Mutating a nanobody against a MoaD/ThiS family protein

Our target is a MoaD/ThiS family protein from Desulfofustis sp.: MNVDVTLFPPLRENRFSKSAVTLADSATVQSLLDKLMIDREQVESIYVNGREASFDQRLHAGDRITFLPFIGGG

Our binder starts out as this nanobody: QVQLQESGGGLVQAGGSLRLSCTYSGQKSSIIALGWFRQAPGKERETVATINWQKGRPQYADAVKGRFTISRDNAKDTVYLEMNSLKPEDTAVYYCASLFWYENGDAEENWGQGTQVTVSS

Here is the predicted structure of the unmutated complex.
Amino acid sequence: MNVDVTLFPPLRENRFSKSAVTLADSATVQSLLDKLMIDREQVESIYVNGREASFDQRLHAGDRITFLPFIGGG
Amino acid sequence: QVQLQESGGGLVQAGGSLRLSCTYSGQKSSIIALGWFRQAPGKERETVATINWQKGRPQYADAVKGRFTISRDNAKDTVYLEMNSLKPEDTAVYYCASLFWYENGDAEENWGQGTQVTVSS
């Protein structure tokens, strides 16, 4: 299935600003992060179709996903 | 869609303060996050501060923690960056940027044109 992903700095560096991403039919938000090589520790908030979501949320074809990153070195 | 305009830049002496403003217009209820970024000559653009729109949670780069404060005033459709204890190293063009979505759930980022901040020693 395909989902549409929008990335904000710094997550988009060496990746993309907006792209379709192909996932398995049973994929979750965590599955998407794994495919994009994004550590979950970099992610402050997850939005699916404009609503906050969890890492375990299942994704469906045509879903629109974006992430707010943590900033600062901790 | 959301439109952004920065203001408040200028020349200030080290140790001084400045307040930047970012006025946003358009579909304001669609904002996911709004932030301040800066670019000094010969350097890459870096994140300075962001605010999570739904939770109101601010975040700061380590270089500005304790000196800068991001805040929002919904009555004026404005996000501020209060910059205190300014250093020459803070000299840069400061950009406001937002992440927002359309009703179909598609997300987009928009950037302002930038405002110059110059901190003299």

Let's look at the site, numbering sequentially along each chain rather than by an antibody scheme. The target's strands present Thr6, Tyr47, Thr66, Leu68 and Pro69, along with charged Lys18, Glu44 and Arg64. Its loops supply Phe8, Pro9, Gly50, Phe70 and Ile71, and a helix adds Arg12. The nanobody meets this surface with its three binding loops, CDR1 to CDR3, and part of its framework.

Every structure and every change in binding here is computed, with nothing measured at the bench. Mutations are always in the binder, and each mutant is built from and compared with the best design so far, the incumbent.

1. We begin with Leu99 to Phe, in CDR3, and the predicted change in binding is an increase. Leucine rests against the target's Phe8, while phenylalanine keeps that contact and also reaches Pro9. Aromatic rings pack well against proline, which plausibly explains the gain. This mutant becomes the incumbent.

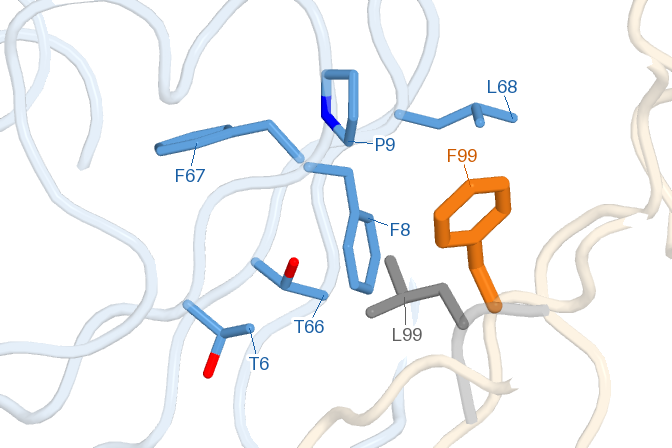
Leu99 to Phe, with the old side chain in gray, the new one in orange, and target residues including Phe8 and Pro9 in blue. Here and below, any dashes link polar atoms that lie close in one sampled model; only those that persist from model to model count as bonds in the text.

2. Grafting Phe99 to Trp onto the incumbent loosens its predicted grip. The larger ring touches the target's Phe8, Leu68 and Pro69 but gives up Pro9, and binder Ile32 loses its contact with Phe8. Shape seems to matter more here than sheer hydrophobic surface, and we keep Phe99.

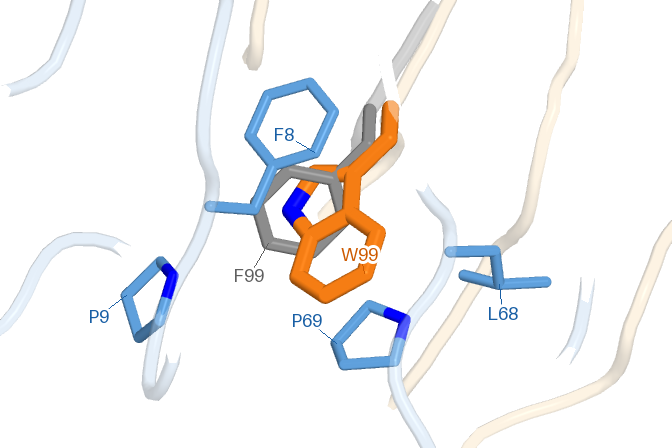
Phe99 to Trp among target residues Phe8, Pro9, Leu68 and Pro69.

3. What Ala107 to Gly produces, in CDR3, is weaker predicted binding. Alanine sits against the target's Thr6 and Thr66, with its backbone hydrogen-bonded to Lys18, whereas glycine only grazes Thr6. Removing the methyl group probably costs packing and frees the loop, and new contacts from binder Trp101 don't compensate. Alanine stays.

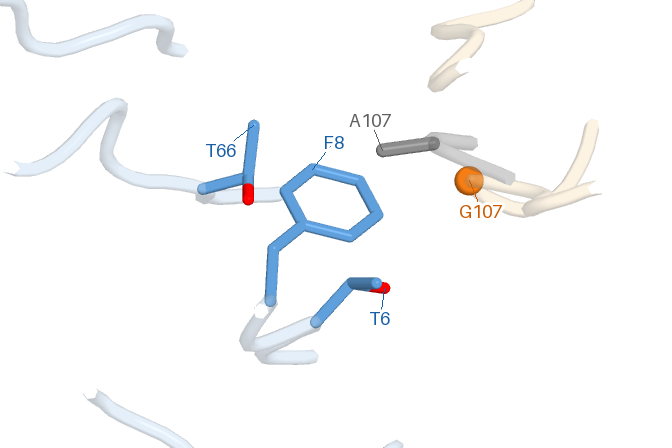
Ala107 to Gly beside target residues Thr6, Phe8 and Thr66.

4. It would seem that Glu109 to Lys, also in CDR3, leaves computed affinity lower. Glutamate forms a salt bridge with the target's Arg12; lysine loses it and merely brushes Pro9. Contacts shift elsewhere too, but the simplest reading is that Arg12 favors a negative partner. We keep the glutamate.

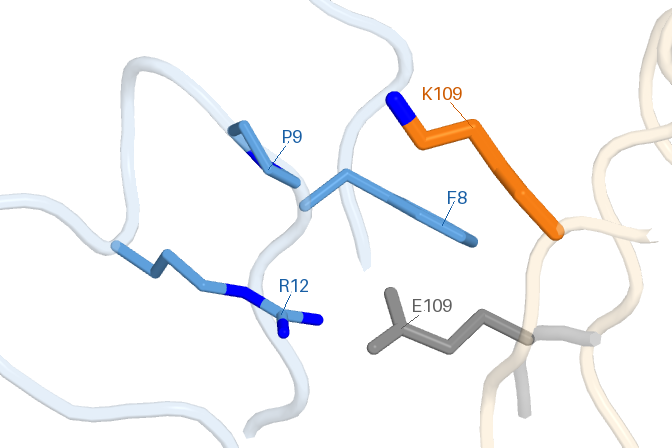
Glu109 to Lys near the target's Phe8, Pro9 and Arg12.

5. Gln59 to Ile in CDR2, with Trp101 to Leu and Asn104 to Asp in CDR3, greatly weakens predicted binding. Leu101 adds packing against target Tyr47, and Asp104 a salt bridge to target Arg64. Ile59 still lies against the target's Phe70 and Ile71, but cannot make glutamine's hydrogen bonds to Glu44 and the backbone of Pro69 and Ile71. That loss is a likely culprit, though this mutant doesn't isolate it.

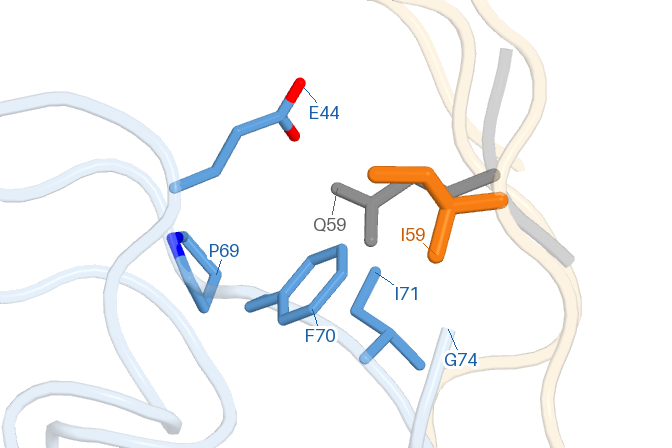
Gln59 to Ile with target residues Glu44, Pro69, Phe70 and Ile71.

6. For Gly105 to His, Ala107 to Asn and Glu108 to Tyr, all in CDR3, the computed result is a large drop in binding. His105 hardly meets the target, and Asn107 holds none of alanine's contacts. Tyr108 leans on the target's Thr6 and Lys18, but the salt bridge to Lys18 is gone. We can't apportion the blame, and none of the three is kept.

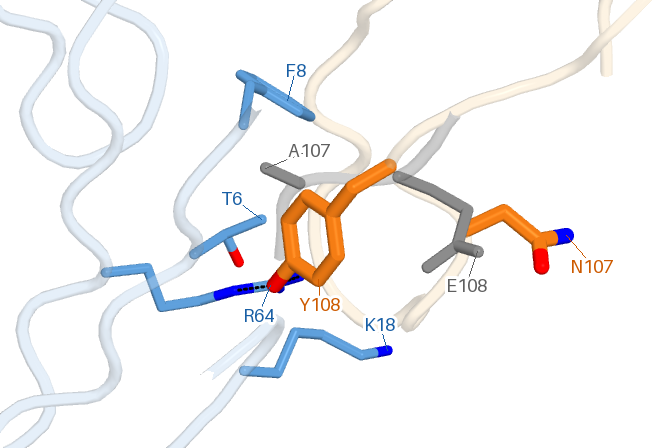
Ala107 to Asn and Glu108 to Tyr near target Thr6 and Lys18, with the old binder laid onto the new pose.

7. Putting Arg57 to Asp and Asn104 to Thr into the incumbent weakens its modelled hold. Thr104 preserves the backbone hydrogen bond to target Arg64. In CDR2, however, Arg57's salt bridge with target Glu44 gives way to two negative charges close together. Repulsion is a reasonable explanation, although the mutations come as a pair.

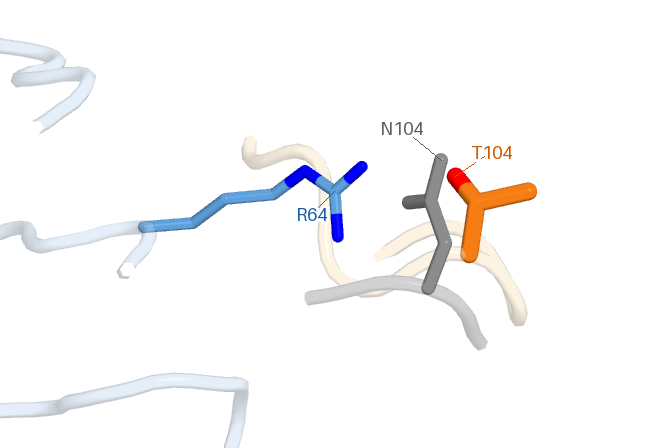
Asn104 to Thr beside the target's Arg64.

8. What we get from Ile32 to Leu in CDR1, with Glu108 to Asp, is tighter predicted binding. Leu32 stays against the target's Tyr47 and Leu68 but leaves Phe8, and the shorter Asp108 gives up the salt bridge with target Lys18. These contacts don't explain the improvement. Both mutations pass into the new incumbent.

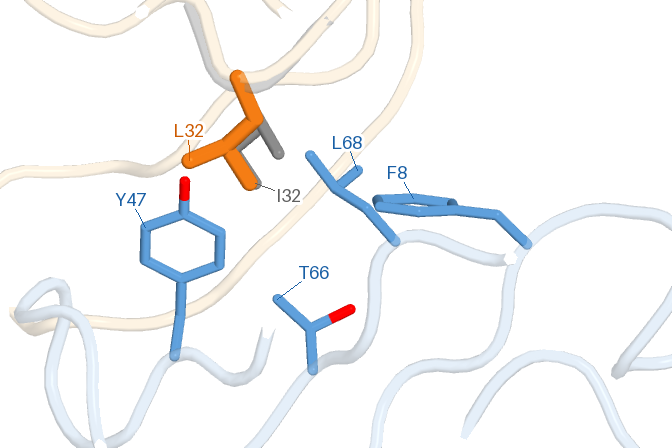
Ile32 to Leu among target residues Phe8, Tyr47, Thr66 and Leu68.

9. Leu32 to Phe with Ala107 to Val appears to leave predicted affinity lower. Both larger side chains keep their old partners, with Phe32 adding the target's Phe8 and Thr66, and Val107 also reaching Phe8. Binder Asp106 moves its salt bridge from target Lys18 to Arg64. Perhaps the pair crowds this patch; extra contact doesn't guarantee a better fit.

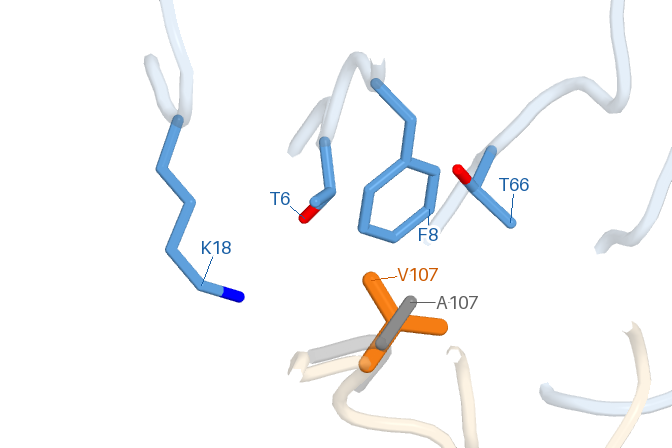
Ala107 to Val with the target's Thr6, Phe8, Lys18 and Thr66.

10. Leu32 to His, together with Gln59 to Arg, sharply weakens predicted binding. This mutant can't be placed on the target with any confidence, so we have no new contacts to interpret. Chemistry suggests that polar histidine may suit the target's Tyr47 and Leu68 poorly, and that arginine may fail to reproduce glutamine's hydrogen bonds.

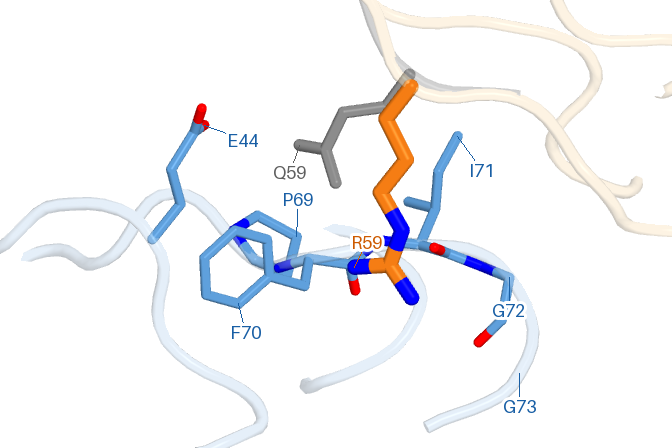
Gln59 to Arg near target Glu44 and Pro69 through Gly73, with the mutant laid onto the earlier design's pose.

11. For Arg57 to Thr alone, the predicted change in binding is essentially none. The salt bridge to target Glu44 disappears, and threonine only skims that residue. So the bridge looks dispensable, which suggests that any harm from aspartate here comes from its negative charge. The incumbent stands.

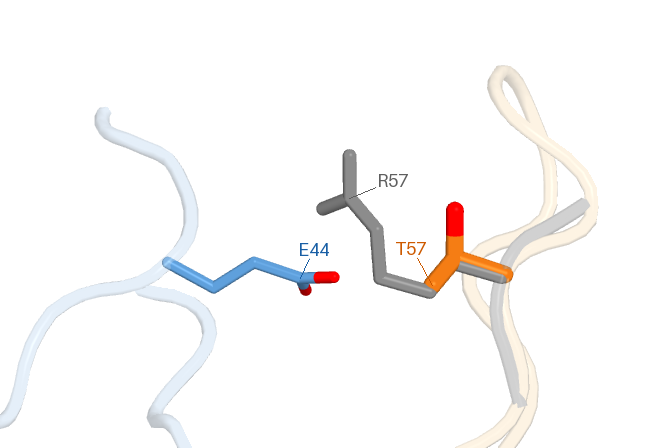
Arg57 to Thr beside the target's Glu44.

12. Grafting Arg57 to Thr, Trp101 to Leu and Asp106 to Ser onto the incumbent improves its predicted grip. Thr57 makes no lasting contact. Leu101 keeps tryptophan's packing against target Gly50 and adds Tyr47, while Ser106 trades a salt bridge with target Lys18 for a hydrogen bond to Arg64. Since Thr57 alone is neutral, the CDR3 pair probably contributes, though we can't separate them. All three are carried forward.

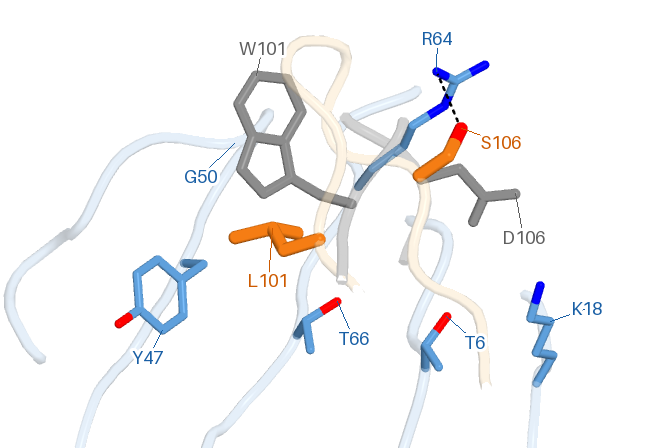
Trp101 to Leu and Asp106 to Ser with target residues including Lys18, Tyr47, Gly50 and Arg64.

13. What Leu32 to Phe and Ser106 to Ala produce is weaker computed binding. Phe32 gains contact with the target's Phe8 and Phe67, but Ala106 has no hydroxyl to offer Arg64, and binder Ala107 slips off target Thr66. Either mutation could be responsible, although Phe32 now features in two losing pairs.

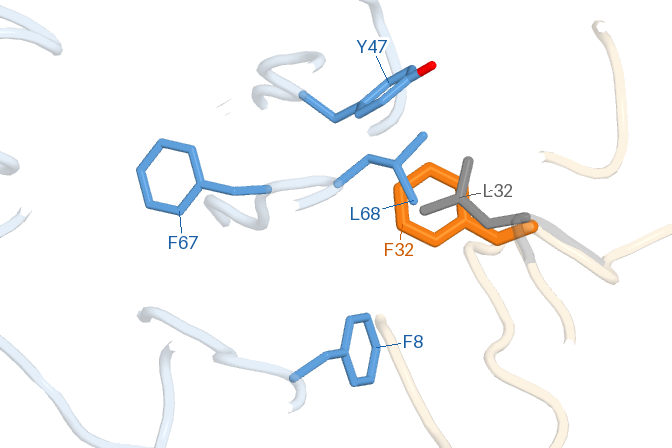
Leu32 to Phe among the target's Phe8, Tyr47, Phe67 and Leu68.

14. It would seem that Asn52 to Ile in CDR2, with Asp108 to Met, lowers expected affinity. Position 108 is only marginally in contact either way. Ile52 packs against the target's Glu44 and Leu68, but asparagine's hydrogen bond to Glu44 is lost, as is the one from binder Gln59. Covering a carboxylate while removing its polar partners is probably costly.

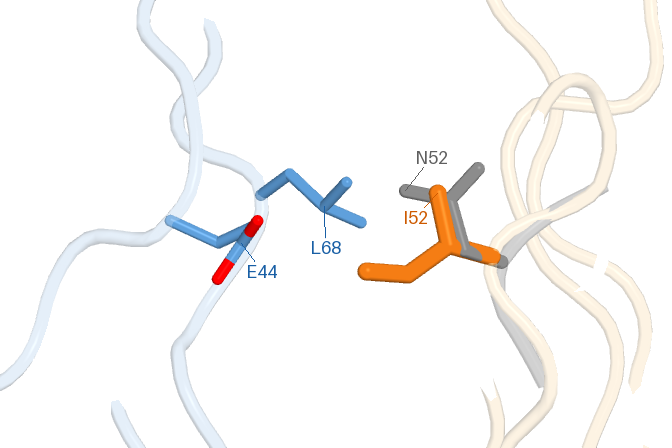
Asn52 to Ile beside target residues Glu44 and Leu68.

15. Changing Phe99 to Ala, Glu103 to Asp and Gly105 to Gln in CDR3 greatly weakens modelled binding. Asp103 drops an already faint contact, and Gln105 settles against the target's Asn49 and Arg64. Ala99 still touches target Phe8 but loses Pro9, as does binder Phe37. Given the single mutations at position 99, the missing ring is our leading suspect.

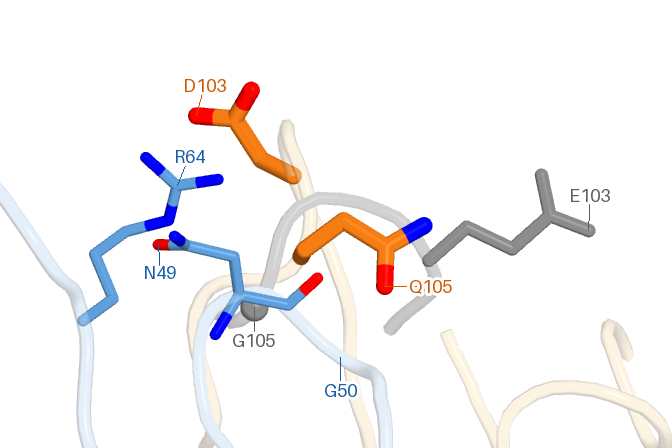
Gly105 to Gln and Glu103 to Asp near the target's Asn49, Gly50 and Arg64.

16. With Gln59 to Pro and Phe99 to Met, the predicted change in binding is a steep decrease. Proline, which can't donate hydrogen bonds, loses all of glutamine's contacts, including the packing against target Phe70 and Ile71. Methionine retains target Phe8 but misses Pro9. Both losses may well contribute.

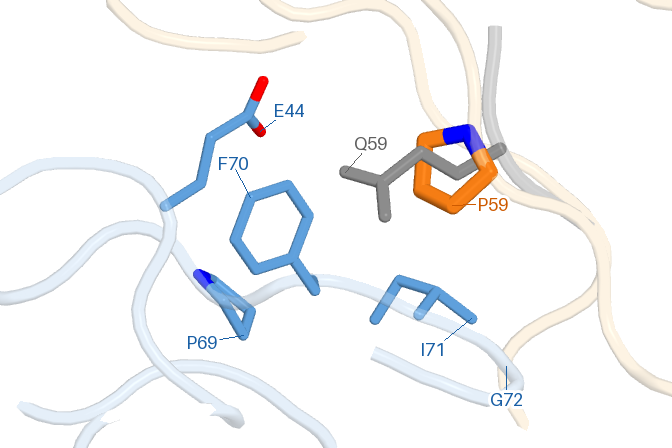
Gln59 to Pro with target Glu44 and Pro69 through Gly72.

17. Adding Pro58 to Thr in CDR2 and Asn104 to Asp leaves the incumbent's predicted grip about the same. Neither residue at position 58 engages the target steadily, and position 104 bonds to target Arg64 through its backbone, which may explain the tolerance. Neither mutation is kept.

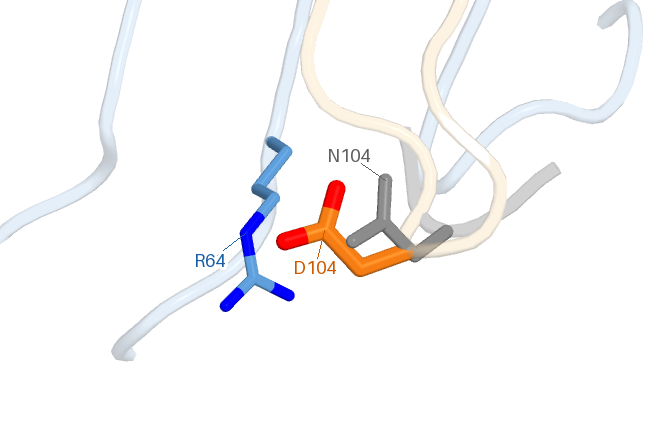
Asn104 to Asp, in the double mutant, beside target Arg64.

18. What Asn104 to Asp produces alone is practically unaltered predicted binding. Aspartate keeps the backbone hydrogen bond and adds a salt bridge to target Arg64, but binder Ser106 loses its bond to that arginine, perhaps an even trade. The incumbent stands. With Asp104 neutral here and Leu101 part of an improved design, suspicion in the fifth mutant falls more firmly on Ile59.

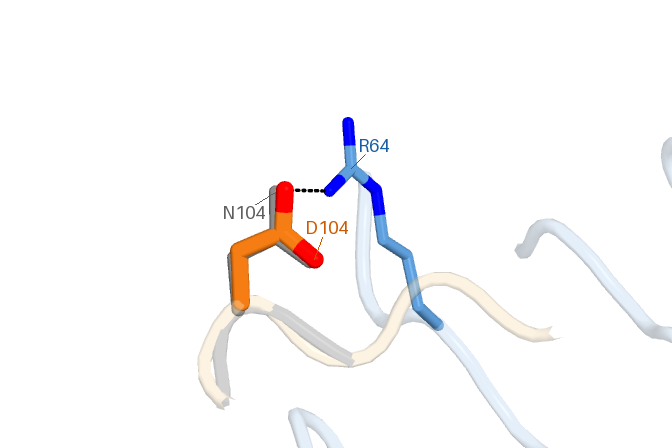
Asn104 to Asp, as a single mutation, beside target Arg64.

The best design overall is therefore the twelfth mutant: QVQLQESGGGLVQAGGSLRLSCTYSGQKSSILALGWFRQAPGKERETVATINWQKGTPQYADAVKGRFTISRDNAKDTVYLEMNSLKPEDTAVYYCASFFLYENGSADENWGQGTQVTVSS

It carries Ile32 to Leu, Arg57 to Thr, Leu99 to Phe, Trp101 to Leu, Asp106 to Ser and Glu108 to Asp, and is predicted to bind far better than the starting nanobody, with a confidently modelled interface.

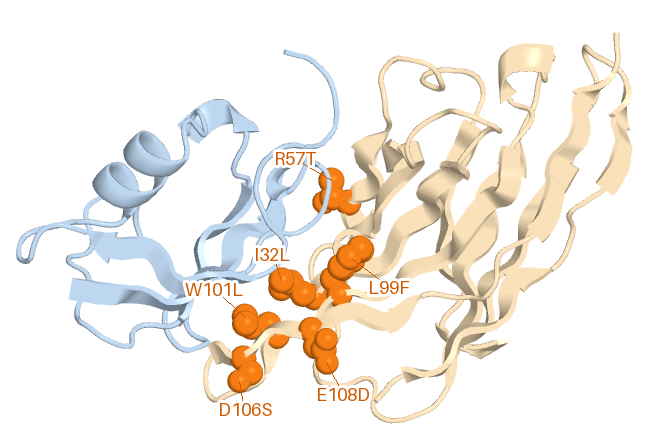
The final complex, with the target in pale blue, the binder in pale orange, and side chains that differ from the start as orange spheres.

So what does this target want from a binder? The predictions favor hydrophobic side chains of a particular fit. The clearest case is Phe99, the only residue tried there that reaches both target Phe8 and Pro9. Small Ala107 suits the target's Thr6 and Thr66. Leu32 and Leu101 both meet target Tyr47, though their support comes only from combined mutations.

Around that packing, the predictions favor polar partners: Gln59 for the target's backbone at Pro69 and Ile71, Asn52 and Gln59 for its Glu44, Glu109 for its Arg12, and possibly Ser106 for its Arg64. Binder position 104 is more forgiving, and a salt bridge from there or from position 57 brings no clear predicted benefit.

In the binder, the predictions argue against tryptophan at 99, glycine at 107 and lysine at 109. Less directly, they warn against shrinking 99, enlarging 107, putting a ring at 32 or an acid at 57, and giving up the hydrogen-bonding amides at 52 and 59.